Editing a nanobody against a Flavobacterium DUF6705 protein

A methionine in one of the target's loops lay among phenylalanine and threonine side chains of the starting nanobody. The target was a DUF6705 family protein from Flavobacterium, possibly a single domain of it, and the site combined aromatic surface with a cluster of charged residues. Nothing was measured at the bench: every structure and every effect on binding came from a model.

Target sequence: MKKIIILFILLGFACKAQTPIYPIRENRPSSKAVDNSYSKDTFNDFDMFTGTWVHTDGNKEFKITFQKKLMFYNDVTKMYEDKLVGEYIYKVNGTEEVNTISNLNCADPYNNNITSERVMLDNNSYPLCPSCDDLNDFRIRFYFTQPGREYIFASLAAKHYQVNNIEYLDVFIWTRTSMTTDPNDPKYLSVPVFTYLTFVKE

Starting nanobody: QVQLVESGGGLVQPRGSLRLSCAASGFIFILAFLSWYRQAPGKEREMVSTISMFEKFINYSDSVKGRFTISRDNAKNTVYLHMNSLKPEDTAVYYCNALTNDYDPWGQGTQVTVSS

The two are predicted to dock like this:
């Protein structure tokens, strides 16, 4: 009986196709997805973005917490994905204008309010990066949502760097369009948009 | 390849119903805003309905509110427009559209004709 159990285990392993691994830096379009493949952060690019980051500007405080969610199965593309996700708090005069932190540990990374979309390996695409150069132009682009304002199509780009062993993110949040026609719907996100914000690691 | 293919159009009587389907090929579906537009002869293309990623936002033009319903089936990569209480004014070519960061693809359209 133990030998029969071992045989079934070995047959299961022998019958499985090897999982092809595609680095996330390839930016493969979803139209080229291969069933059961793995879009993997092979260079550990996500590690330098994880943790809690704080931007302060007078009476305003913006915190973002990034976390990895590894090997998530996307049932639309039929493949596994490494994702970098985030949630945030934005305060004005100590009052939380928006706080999404309780959503950080949701199971599906596409339900996080900040979700990685692709890497940016140059400075030839929007948003242009004033602090990028030939040696330091790596960024991650994310979808960005605010609960209650999901009709606003918004994105975030982040660049990691260090100065004197202090870790920073340069963050740029922008909106592309709003899909609401209700004049009572707020037109804007609560967070700063179309401006570069420097965050320091906590 | 990203493609959008509409189906379900046709000739229908006033107060009748139709269901339009838009099948997405590829994998933009879950991260896209999906919309139905229409264009009647001699008129500009107009928004009919929009559904956001994760269905967190759904919108309708005033002319169709209460009569039309948009829905999406992520497992089938398909967005639907359920059209009830149809009027001759609803006669148009109906187009499916997806909005992503890099692309704004359109379907080829499906004709809906409501007899007068």
């Amino acid at each position: 009986m133990k030998k029969i159990i071992i045989l079934f285990i070995l047959l299961g392993f022998a019958c499985k196709a090897q999982t092809p691994i595609y680095p996330i830096r390839e930016n493969r379009p979803s139209s080229k997805a291969v069933d059961n493949s793995y879009s993997k952060d092979t260079f550990n690019d996500f590690d330098m973005f994880t943790g809690t980051w704080v931007h302060t500007d007078g009476n305003k405080e913006f915190k973002i917490t990034f976390q990895k969610k590894l090997m998530f199965y996307n049932d639309v593309t039929k493949m596994y994905e490494d994702k970098l996700v985030g949630e945030y708090i934005y305060k004005v005069n100590g009052t939380e204008e928006v706080n999404t932190i309780s959503n950080l540990n949701c199971a599906d990374p596409y339900n996080n309010n900040i979700t990685s979309e692709r890497v940016m390996l140059d400075n030839n695409s929007y948003p242009l990066c004033p602090s990028c150069d030939d040696l330091n132009d790596f960024r991650i682009r994310f979808y960005f949502t605010q609960p209650g304002r999901e009709y606003i199509f918004a994105s975030l780009a982040a660049k990691h760097y260090q100065v004197n062993n202090i870790e920073y993110l340069d963050v740029f949040i922008w909106t592309r369009t709003s899909m609401t026609t209700d004049p009572n719907d707020p037109k804007y996100l609560s967070v700063p948009v179309f401006t570069y914000l420097t965050f320091v690691k906590e | 390849q990203v493609q959008l293919v509409e189906s379900g159009g046709g000739l229908v009587q006033p107060r009748g119903s139709l269901r339009l389907s838009c099948a997405a090929s590829g994998f933009i579906f879950i991260l896209a805003f999906l919309s139905w537009y229409r264009q009647a002869p001699g008129k500009e293309r107009e928004m009919v309905s929009t559904i956001s990623m994760f269905e967190k936002f759904i919108n309708y033009s005033d002319s169709v509110k209460g009569r039309f319903t948009i829905s999406r089936d992520n497992a089938k990569n398909t967005v639907y427009l359920h059209m009830n209480s149809l009027k001759p004014e609803d006669t148009a070519v109906y187009y499916c559209n997806a909005l992503t960061n890099d692309y704004d693809p359109w379907g080829q359209g499906t004709q809906v004709t409501v007899s007068s």

Residues were numbered sequentially along each chain, not by an antibody scheme. All edits were in the nanobody, and each mutant was made from, and compared with, the best design so far, initially the starting one.

The predicted effect of N101S, in CDR3, was detrimental. The asparagine had hydrogen-bonded to target E117 and S155 and rested against target R141 and F153. The mutant could not be placed reliably, but serine was probably too short to span these partners.

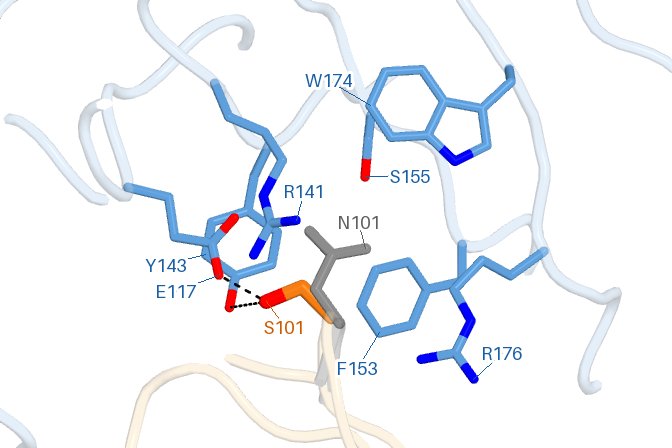
N101S near target E117, S155 and F153, with the old side chain gray, the new one orange and target residues blue. These views use one predicted model apiece and draw its polar contacts as dashes; a bond that most other predictions lack is treated as absent in the text.

For N59S in CDR2 together with T100Y in CDR3, the prediction was strongly unfavorable. N59 had hydrogen-bonded to target T181 and the backbone of target M179, while T100 had bonded through its own backbone to target R176. No dependable pose emerged, and neither edit could be blamed alone.

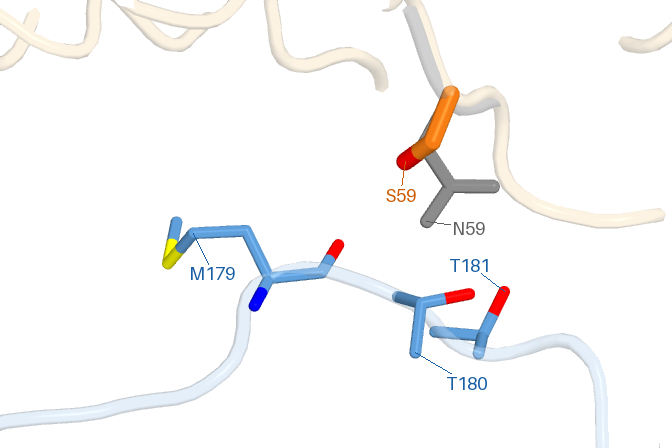
N59S beside target M179, T180 and T181, with the mutant laid onto the earlier design's pose.

If F57L was made in CDR2, the starting design was predicted to remain by far the better binder. The phenyl ring had lain against target E150, Y151, M179 and T180. The mutant's placement was uncertain, but leucine plausibly covered too little of this broad patch.

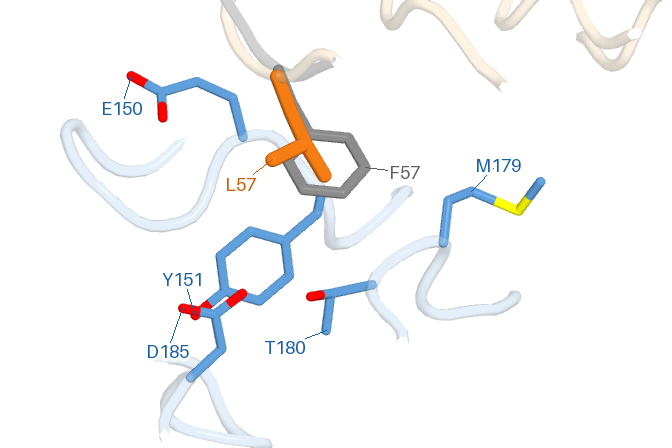
F57L among target E150, Y151, M179 and T180, with the mutant laid onto the earlier design's pose.

With K56H in CDR2, modelled binding came out weaker. The lysine had lain along target E150, and histidine, shorter and mostly uncharged, may have suited this acidic neighbor less well. The model gave no trustworthy pose to check that against.

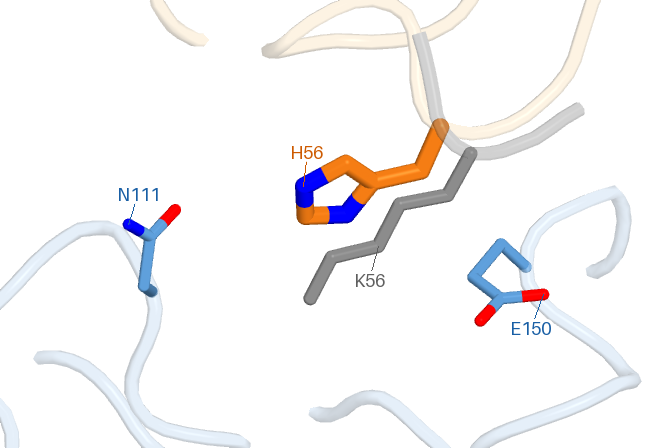
K56H near target N111 and E150.

In the F33N mutant, the predicted interaction was weakened. This CDR1 ring had nestled against target Y151, F153 and M179. The mutant's pose was unresolved, but a small polar amide seemed a poor substitute in such hydrophobic surroundings.

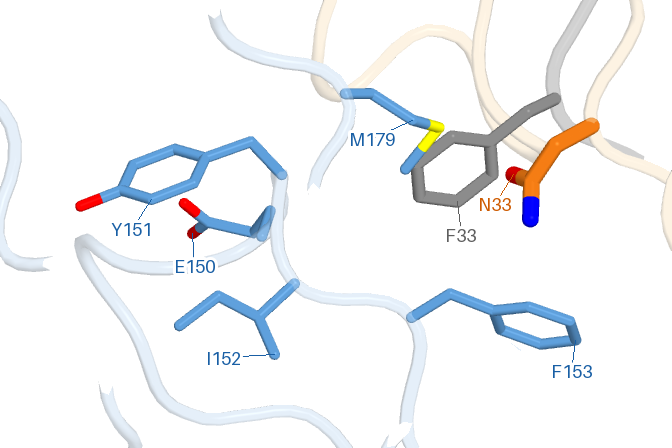
F33N facing target Y151, F153 and M179.

L31V, in CDR1, was a predicted gain for binding. Leucine had touched target Y110 and Y143. Valine kept only Y143, while nanobody M53 newly reached target F153, so the smaller side chain may have let its neighbors settle closer. This mutant became the best design so far.

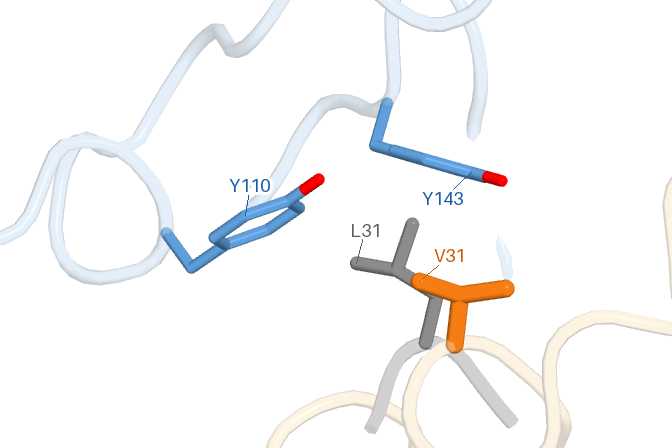
L31V beside target Y110 and Y143.

The computed effect of D102N, in CDR3, was severely detrimental. The aspartate had formed salt bridges with target R118 and R141, and the mutant had no reliable pose. Asparagine has nearly the same shape but no charge, which pointed to the charge as the important feature.

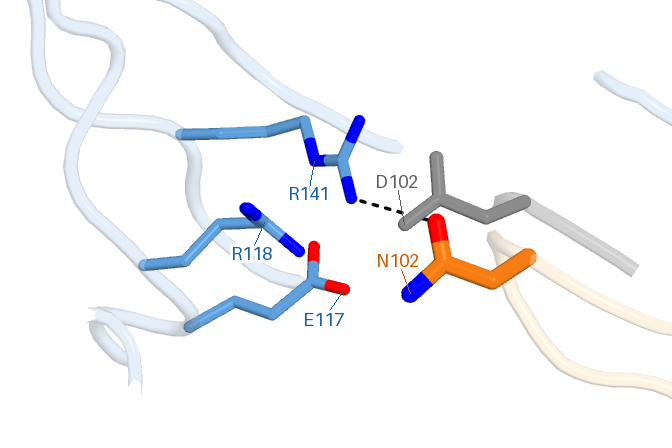
D102N near target E117, R118 and R141.

For F57L, now made alongside V31, the prediction was unfavorable. Leucine still touched target E150 and Y151 but let go of target M179 and T180, and nanobody N59 lost its hydrogen bond to target T181. The ring apparently bridged two stretches of the target where leucine reached only one.

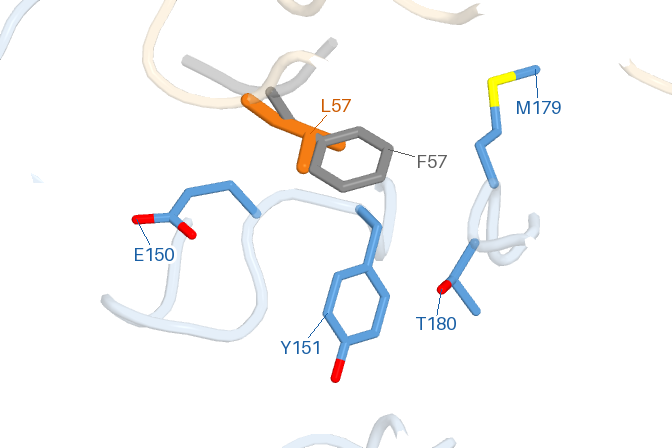
L57 in place of F57, with target E150, Y151, M179 and T180.

If D102S was made, the best design so far was expected to bind much better than the mutant. Serine could not replace the salt bridges to target R118 and R141, and the complex could not be modelled with confidence. Like asparagine, it suggested that polarity without negative charge was insufficient here.

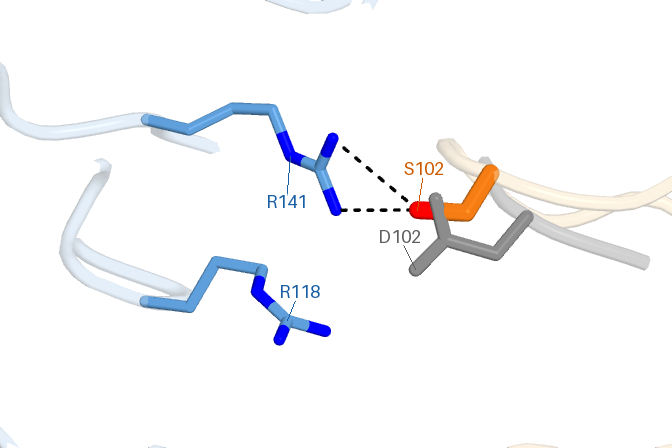
D102S near target R118 and R141.

With I30Y in CDR1 and K56R in CDR2, predicted binding came out stronger. Isoleucine had touched only target V76; tyrosine also lay against target T77 and Y110 and hydrogen-bonded to target N74 and Y110. Arginine kept the lysine's contact with target E150 and its bond to the target Y110 backbone, adding hydrogen bonds to target T145 and the target N111 backbone. Both larger side chains reached new partners, so the credit could not be divided. Both were carried forward.

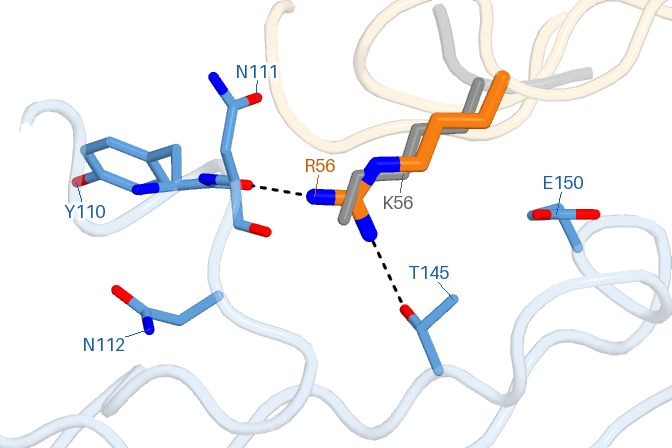
K56R among target Y110, N111, T145 and E150.

In the T50S mutant, the modelled interaction was strengthened. This CDR2 position still touched target M179, but serine also hydrogen-bonded to its backbone, a bond that nanobody N59 gave up. N59 now met target T180, and framework residue M47 met target M179. Removing a methyl group perhaps let the target loop fit more snugly. The edit was kept.

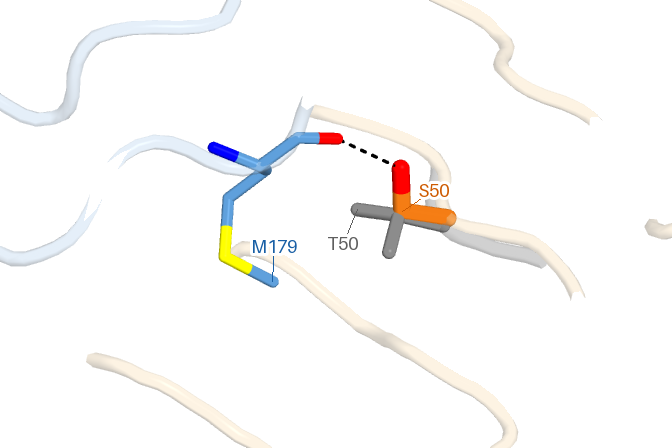
T50S next to target M179.

Y30R was a large predicted loss for binding. Arginine still touched target Y110 but lost the tyrosine's hydrogen bonds and its contacts with target V76 and T77. Farther off, nanobody M47 and S50 lost contacts with the target's M179 loop, though N59 regained its backbone bond there. A flexible, charged chain apparently could not stand in for a rigid ring tipped with a hydroxyl.

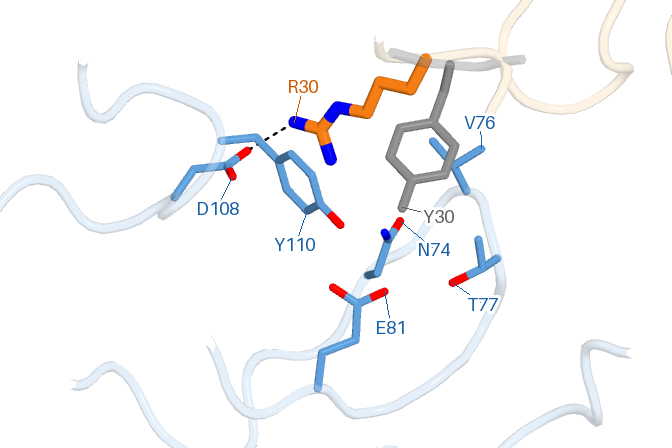
Y30R near target N74, V76, T77 and Y110.

The predicted effect of N101S, made on the best design so far, was detrimental. Serine preserved the hydrogen bond to target E117 and the backbone bond to target R176, but lost the bond to target S155 and the close fit against target E117, R141 and F153. This supported the idea that the position needed the amide's reach.

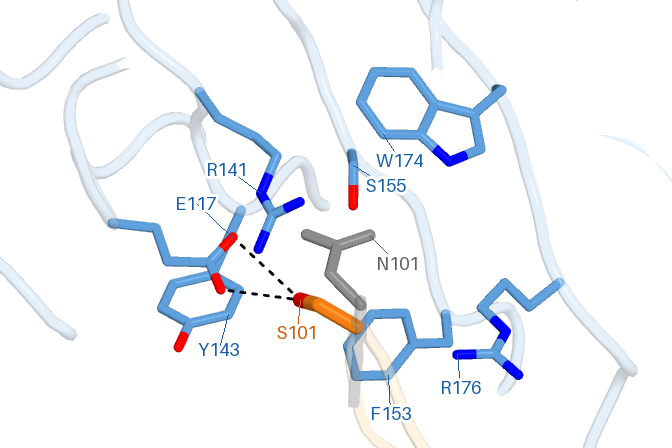
S101 in place of N101, with target E117, R141, F153, S155 and R176.

For V31N, the prediction was unfavorable. Asparagine kept the contact with target Y143 and added a hydrogen bond to it, and nanobody F54 and R56 also gained contacts. These changes did not explain the result, although the cost of stripping water from an amide may have outweighed them.

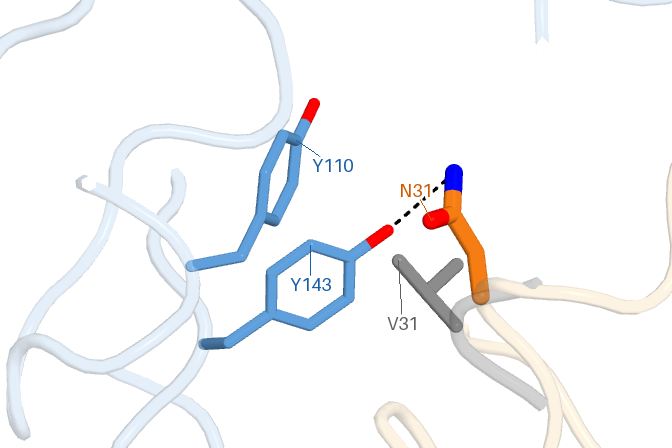
V31N beside target Y110 and Y143.

If F33V and the CDR3 edit L99F were made together, the best design so far was predicted to remain much the stronger binder. F33 had covered target E150 through F153 as well as target M179, and L99 had touched target F153 and R176. No credible pose was found. A cavity at position 33, crowding at position 99, or both could have been responsible.

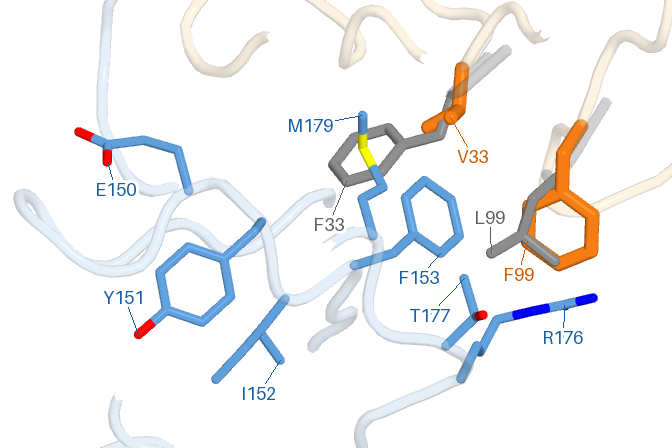
F33V and L99F around target Y151, F153, R176 and M179.

With I28T in CDR1, computed binding came out stronger. Threonine, like isoleucine, only grazed target S30, so local contacts offered no explanation. A salt bridge appeared between nanobody D104, in CDR3, and target R176, but its connection to the edit was unclear. T28 was carried forward.

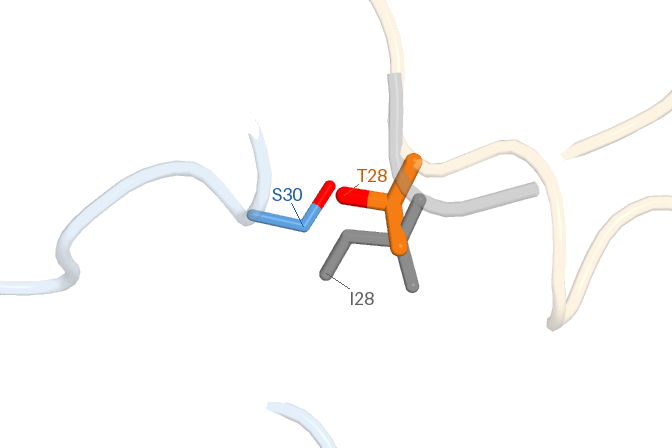
I28T near target S30.

In the F33W mutant, the predicted interaction was preserved at about the same strength. Tryptophan touched the same target residues as phenylalanine: Y151, I152, F153 and M179. Nanobody L99 gained target T177, while M47 lost its contacts and S50 its hydrogen bond at the target's M179 loop. The larger ring seemed to be tolerated without net benefit, and F33 stayed.

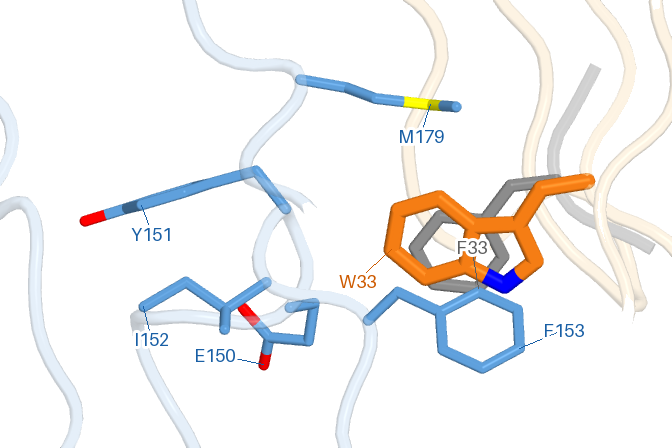
F33W facing target Y151, I152, F153 and M179.

The best design overall carried I28T, I30Y, L31V, T50S and K56R. It was predicted to bind far better than the starting nanobody, and its interface was modelled with confidence.

Final nanobody: QVQLVESGGGLVQPRGSLRLSCAASGFTFYVAFLSWYRQAPGKEREMVSSISMFERFINYSDSVKGRFTISRDNAKNTVYLHMNSLKPEDTAVYYCNALTNDYDPWGQGTQVTVSS

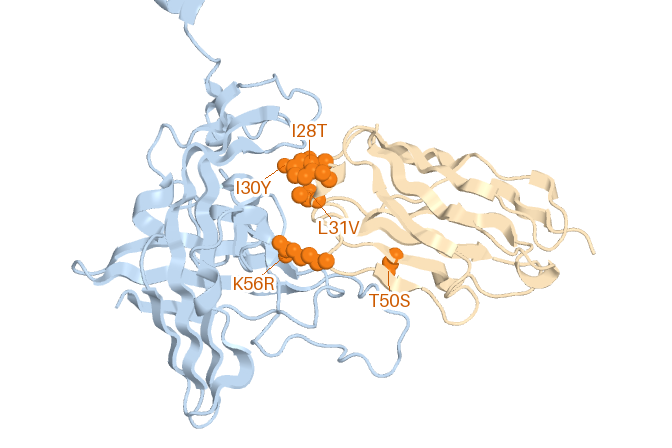
The whole final complex, with the target pale blue, the nanobody pale orange and side chains that differ from the start as orange spheres.

The predictions favored a nanobody with aromatic rings at positions 33 and 57, covering the surface around target Y151, F153 and the M179 loop, and a small serine at 50 beside that loop. In CDR3 they favored aspartate at 102, facing target R118 and R141, and asparagine at 101, reaching target E117 and S155. Compact, nonpolar valine at 31 suited target Y143. Tyrosine at 30 and arginine at 56, on either side of target Y110, were favored as a pair, and threonine at 28 was preferred for reasons the contacts left open. The predictions argued against removing the charge at 102, shortening 101, giving up the rings at 33 or 57, or placing arginine at 30, asparagine at 31 or histidine at 56.